Biochemist: The target is a GIY-YIG nuclease family protein from Paenibacillus: MDKERKKALAAEYVLSERPAGVFRLVHVESGKSFVGTAPDVNAMKNRLLFQLKMGSNWIKPLQNDWNEYGEDAFRYEVLELFTPPEDGMYNLKKELERMEFEWLERLQPYGDKGYNKPPHDS

The starting design is a 70-residue minibinder: MTEEERLKRAMDRLEERYEAFKEENNEDIEELRREFQEIIDEAKAQGLSEESLQLLRDEHGFLNFDYFLR

The two are predicted to dock like this:
Amino acid sequence: MDKERKKALAAEYVLSERPAGVFRLVHVESGKSFVGTAPDVNAMKNRLLFQLKMGSNWIKPLQNDWNEYGEDAFRYEVLELFTPPEDGMYNLKKELERMEFEWLERLQPYGDKGYNKPPHDS
Amino acid sequence: MTEEERLKRAMDRLEERYEAFKEENNEDIEELRREFQEIIDEAKAQGLSEESLQLLRDEHGFLNFDYFLR
Repeated sequence: MDKERKKALAAEYVLSERPAGVFRLVHVESGKSFVGTAPDVNAMKNRLLFQLKMGSNWIKPLQNDWNEYGEDAFRYEVLELFTPPEDGMYNLKKELERMEFEWLERLQPYGDKGYNKPPHDS
Repeated sequence: MTEEERLKRAMDRLEERYEAFKEENNEDIEELRREFQEIIDEAKAQGLSEESLQLLRDEHGFLNFDYFLR
């Protein structure tokens, strides 16, 4: 597929009015959270809940706490929706990465505060 | 087989086809979208609930997003 066709298909996908943004899943009593982004935060909620119910979520500490405390102990929140520029082109992936970085800096959901991997793990 | 197990198999099929599409350097996105729809249609014929079918449609959307950002 040539580059012009790829651009046209990408624009069509963006115009589909999906609520892109930053979310978190919080273990309410401890305050531990997982912060992430999605091109559709409503679809992402359903995806995460399904994975956790099946025992297949890739974030093992989150899966372990879910198994121990149950679904009712957690809250899914949309932290910020992406607002497309009025008249500009944008790269959704880069915008979501920027928003995620800002929320990770603010919330620091690592170690005892959450389920995210620290940015310099090794 | 439970509905959850059938749903997981359908999700695995979507992901497996998408990975193969990338490995083949295939550019026929319309063929890929038709194949995704066939997997969803088969799941419907197997009796998966509308809630499960929506999860499959959502996964199709996530894979489109991943493709267009390559």

Where do they meet?

Structural biologist: Binder helix 1 rests on the target's Phe50 and Met54, helix 2 reaches its Met1 and Arg5, and helix 3 runs past its Tyr13, Pro39, Ala43, Arg47 and Leu92. Every structure and binding outcome here is computed, and none is measured.

Biochemist: The first trial changes binder glutamate 4 and leucine 69 to tyrosine. What happens?

Structural biologist: It ranks lower. Glu4 lies against target Met54, while Leu69 only grazes target Asn91 and Lys93. The variant has no reliable placement, so neither ring can be singled out.

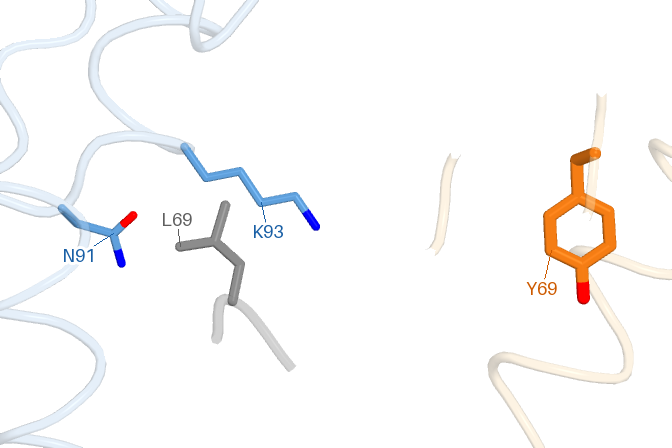
Leucine 69 to tyrosine, overlaid on the earlier pose near target Asn91 and Lys93, with the old side chain gray, the new orange and target residues blue. Dashes in these pictures mark polar contacts in a single prediction; the description keeps to bonds found in a majority of the models.

Biochemist: What about leucine 55 to methionine?

Structural biologist: Computed binding goes down. Leu55, in helix 3, contacts target Asn46 and Phe50. Methionine is also hydrophobic, but its pose is too uncertain to explain the drop.

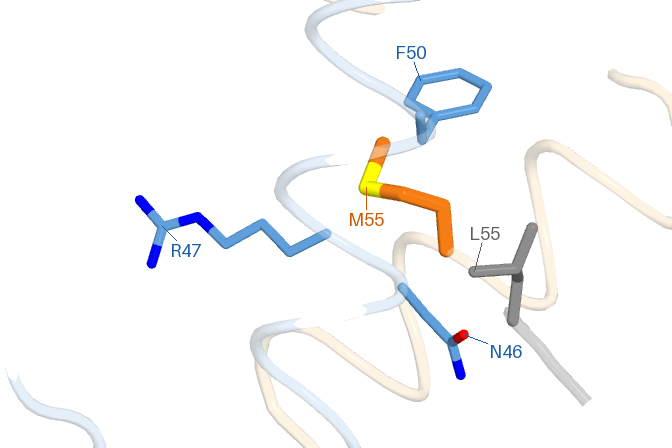
Leucine 55 to methionine, with target Asn46, Arg47 and Phe50.

Biochemist: And glutamate 30 to lysine?

Structural biologist: That ranks lower too. Glu30, in helix 2, forms a salt bridge with target Arg5. Reversing its charge plausibly breaks that pairing, though no dependable pose emerges.

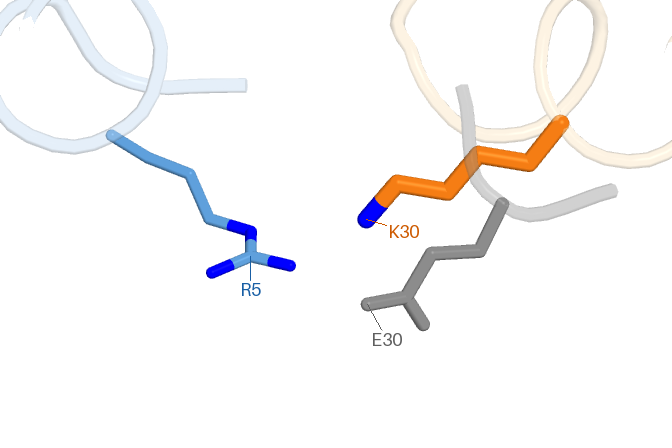
Glutamate 30 to lysine, overlaid on the earlier pose near target Arg5.

Biochemist: Phenylalanine 62 to serine, with tyrosine 67 to methionine?

Structural biologist: Computed binding falls. Phe62 covers target Pro39, Ala43, Met44 and Arg47, whereas Tyr67 just brushes target Lys6. Small, polar serine may leave that patch bare, but the mutations come together and the pose is uncertain.

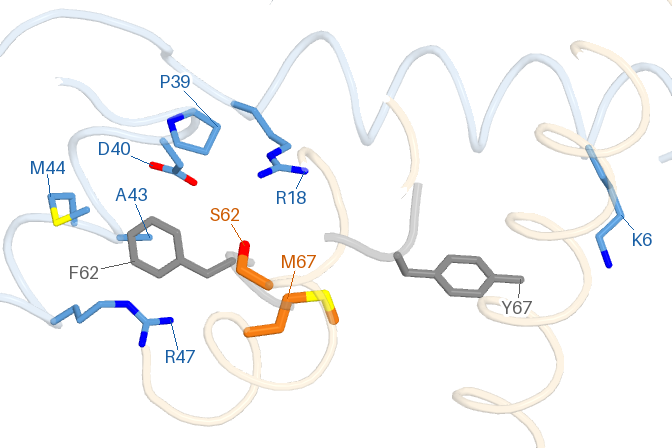
Phenylalanine 62 to serine and tyrosine 67 to methionine, with target residues including Lys6, Pro39, Ala43 and Arg47.

Biochemist: Leucine 7 to tryptophan, methionine 11 to glutamate and phenylalanine 68 to methionine?

Structural biologist: The trio ranks lower. Leu7 and Met11 lean on target Phe50, and Phe68 on target Leu9, Ala10 and Tyr13. Changing bulk and charge could disturb either patch, but there is no trustworthy pose to check.

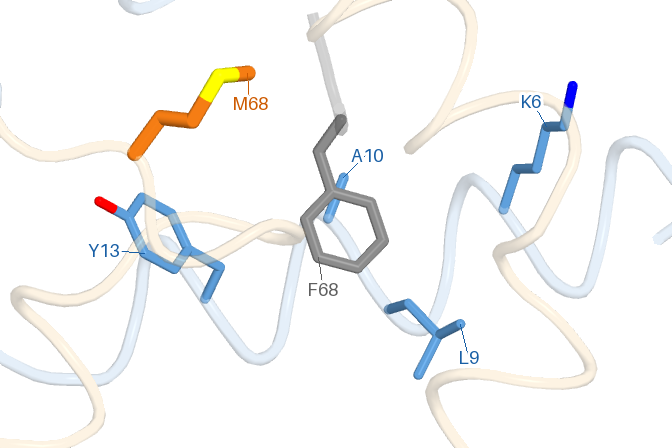
Phenylalanine 68 to methionine, overlaid on the earlier pose near target Leu9, Ala10 and Tyr13.

Biochemist: How does leucine 69 to glutamate fare?

Structural biologist: Computed binding goes up sharply, making this the current lead. Where leucine hardly reached target Lys93, Glu69 makes a backbone hydrogen bond to it, as does binder Asp66. An acid probably suits that positive neighborhood. The gain comes despite binder Ile29, Glu30 and Phe65 losing contact with target Met1, Arg5 and Tyr13, respectively.

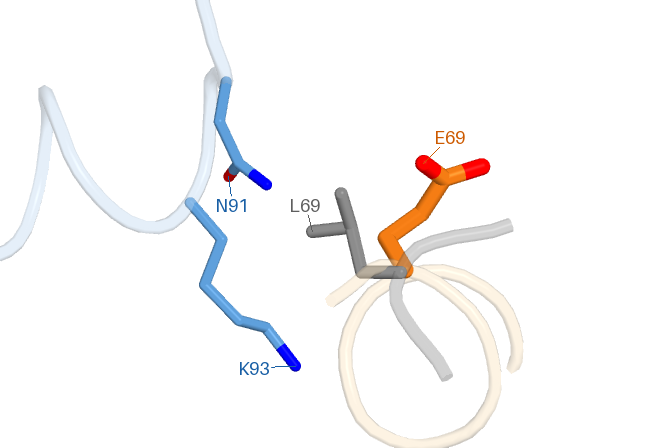
Leucine 69 to glutamate, with target Asn91 and Lys93.

Biochemist: From there, leucine 55 to isoleucine?

Structural biologist: It ranks far lower. Isoleucine keeps target Asn46 but loses Phe50. Branching closer to the backbone may keep it from reaching the ring.

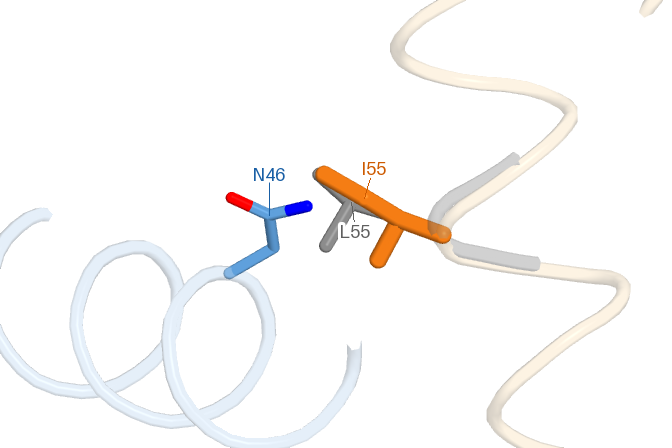
Leucine 55 to isoleucine, with the old binder overlaid on the new pose near target Asn46.

Biochemist: Phenylalanine 62 to leucine, plus glutamate 69 to arginine?

Structural biologist: Computed binding drops steeply. Leu62 keeps the ring's partners, but Arg69 puts positive charge against target Lys93. The binder moves, and its Asp66 loses the bond to Lys93 while its Asp58 gains one to target Asn46. Repulsion is a likely cause, though it isn't isolated.

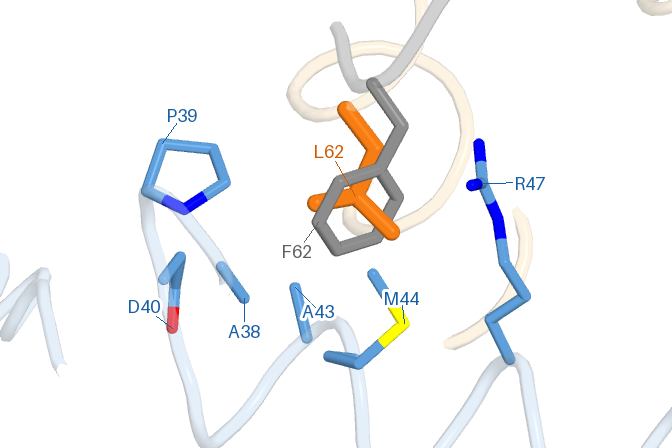
Phenylalanine 62 to leucine, with target residues including Pro39, Ala43, Met44 and Arg47.

Biochemist: Glutamate 4 and methionine 11 to valine, with phenylalanine 65 to glutamate?

Structural biologist: This ranks much lower, with no convincing placement. The valines shorten side chains facing target Met54 and Phe50. Phe65 sits against target Pro39, Leu92 and Lys93, a largely nonpolar surface that may reject an acid. Any of these could contribute.

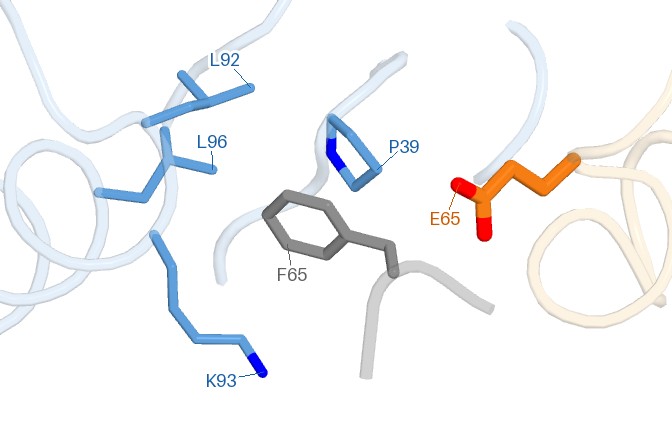
Phenylalanine 65 to glutamate, overlaid on the earlier pose near target Pro39, Leu92, Lys93 and Leu96.

Biochemist: Asparagine 25 to glycine, with glutamate 69 back to leucine?

Structural biologist: Computed binding goes down heavily. Loop position 25 makes no lasting contact either way. Leu69 gives up the hydrogen bond and merely skims target Leu92 and Lys93. As the binder shifts, its Lys8 and Met11 leave target Met54 and Phe50. That fits a preference for glutamate, although the glycine could matter too.

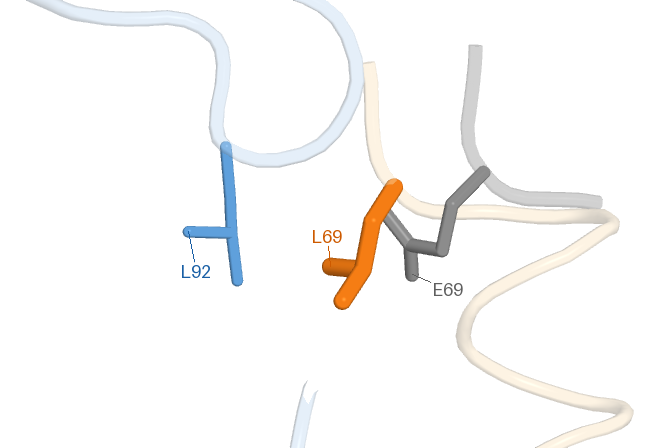
Glutamate 69 to leucine, with target Leu92.

Biochemist: Aspartate 58 to glutamate, and glutamate 59 to alanine?

Structural biologist: The pair ranks far lower. Asp58 touches target Ala43, and Glu59 pairs with target Arg47. Alanine cannot form that salt bridge, a plausible cost, but the new pose is unreliable and both positions change.

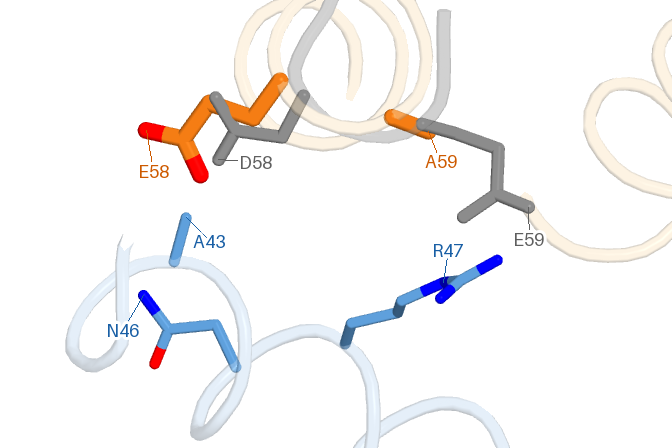
Aspartate 58 to glutamate and glutamate 59 to alanine, overlaid on the earlier pose near target Ala43, Asn46 and Arg47.

Biochemist: Leucine 55 to methionine again, now with glycine 61 to phenylalanine?

Structural biologist: Computed binding goes up, and both mutations enter the current lead. Met55 retains target Asn46 and Phe50. Gly61 has no stable contact by this stage, whereas Phe61 lies against target Arg18 and Pro39. Binder Asp58 gains a salt bridge to Arg18, and binder Glu4 and Lys8 reach Phe50. The ring may fill unused space, but it isn't tested alone, and methionine's earlier drop comes from a different background.

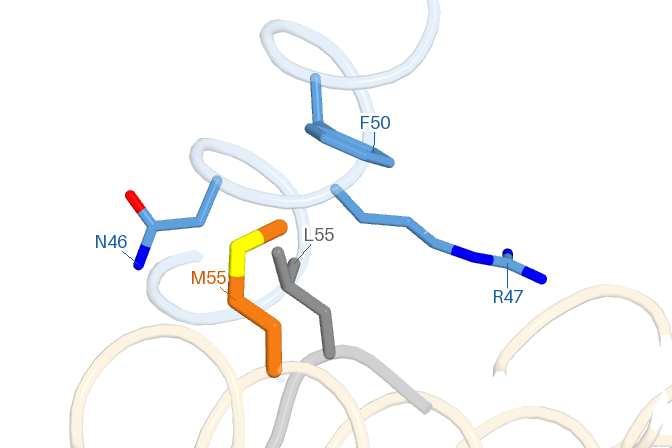
Leucine 55 to methionine, with target Asn46, Arg47 and Phe50.

Biochemist: Glutamate 4 to aspartate, arginine 6 to lysine and phenylalanine 62 to leucine?

Structural biologist: Together they rank higher and join the current lead. Asp4 keeps target Phe50 and Met54 and adds a salt bridge to Lys53, which may help. Binder position 6 stays off the interface. Leu62 holds target Pro39, Ala43 and Arg47 but releases Met44, so an aromatic ring seems unnecessary. Binder Phe61 now touches target Asp40, though binder Asp58 also nears that like charge.

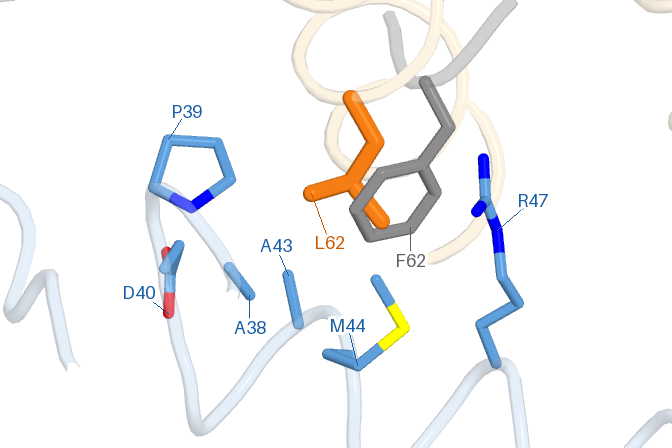
Phenylalanine 62 to leucine, with target residues including Pro39, Ala43, Met44 and Arg47.

Biochemist: Lysine 8 to leucine, aspartate 58 to isoleucine and glutamate 59 to aspartate?

Structural biologist: Computed binding falls a long way. Leu8 still meets target Phe50 and Met54, and Asp59 still pairs with target Arg47. Ile58 keeps target Ala43 and escapes the repulsion from Asp40, but forfeits the Arg18 salt bridge, perhaps the main loss. The binder also repositions, taking its Phe61 off Asp40.

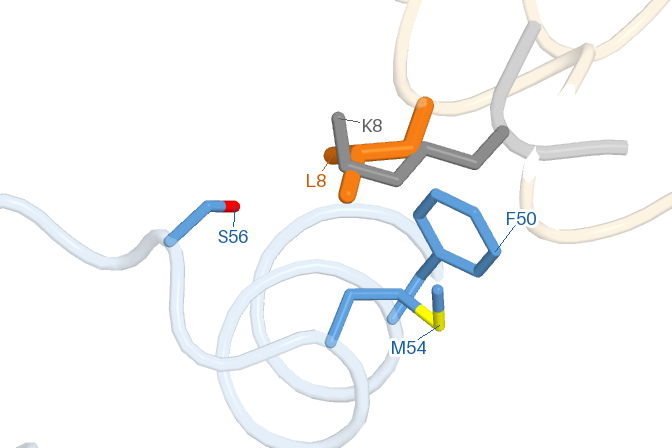
Lysine 8 to leucine, with target Phe50, Met54 and Ser56.

Biochemist: Glutamate 3 to aspartate, with lysine 8 to phenylalanine?

Structural biologist: The ranking is essentially unchanged, so the current lead stays. Position 3 has no regular partner. Phe8 keeps target Phe50 and Met54 and adds Ser56 as the binder shifts, with no evident benefit.

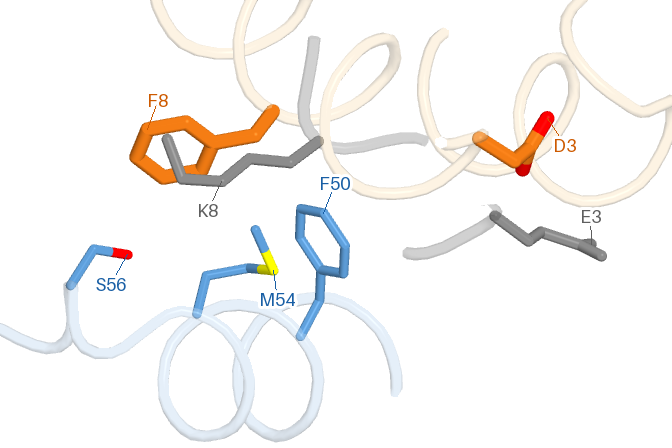
Lysine 8 to phenylalanine and glutamate 3 to aspartate, with target Phe50, Met54 and Ser56.

Biochemist: And glutamate 59 to arginine?

Structural biologist: It ranks lower. Arg59 still touches target Arg47, but like charges replace the salt bridge, which probably outweighs binder Leu62 gaining contact with target Met44.

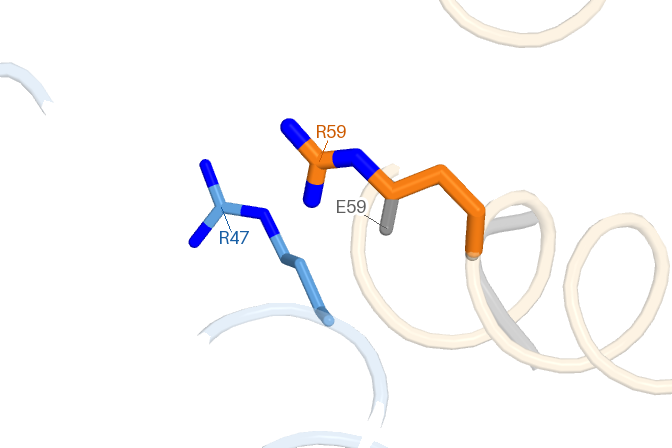
Glutamate 59 to arginine, with target Arg47.

Biochemist: Which design is best overall?

Structural biologist: The one carrying Asp4, Lys6, Met55, Phe61, Leu62 and Glu69. It ranks far above the start and has a confidently predicted interface: MTEDEKLKRAMDRLEERYEAFKEENNEDIEELRREFQEIIDEAKAQGLSEESLQMLRDEHFLLNFDYFER

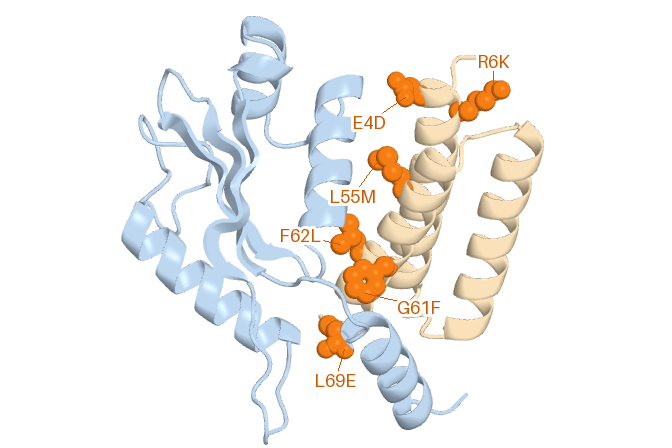
The final complex, with the target pale blue, the binder pale orange and side chains that differ from the start as orange spheres.

Biochemist: So what does this target want?

Structural biologist: The predictions favor nonpolar contacts flanked by acids, mostly on binder helix 3. Leucine or methionine at 55 joins helix 1's Leu7 and Lys8 on target Phe50. Phenylalanines at 61 and 65, with leucine or phenylalanine at 62, cover the target surface around Tyr13, Pro39, Ala43 and Leu92.

Among the binder's acids, Glu69 has the clearest support, facing target Lys93 alongside Asp66, followed by Glu59 opposite target Arg47. Asp58 and Asp4 pair with target Arg18 and Lys53, though their mutations are never isolated.

The predictions argue against isoleucine at 55 and positive charge at 59. Less certainly, they disfavor arginine at 69, removing the acid at 58, and polar replacements at 62 or 65.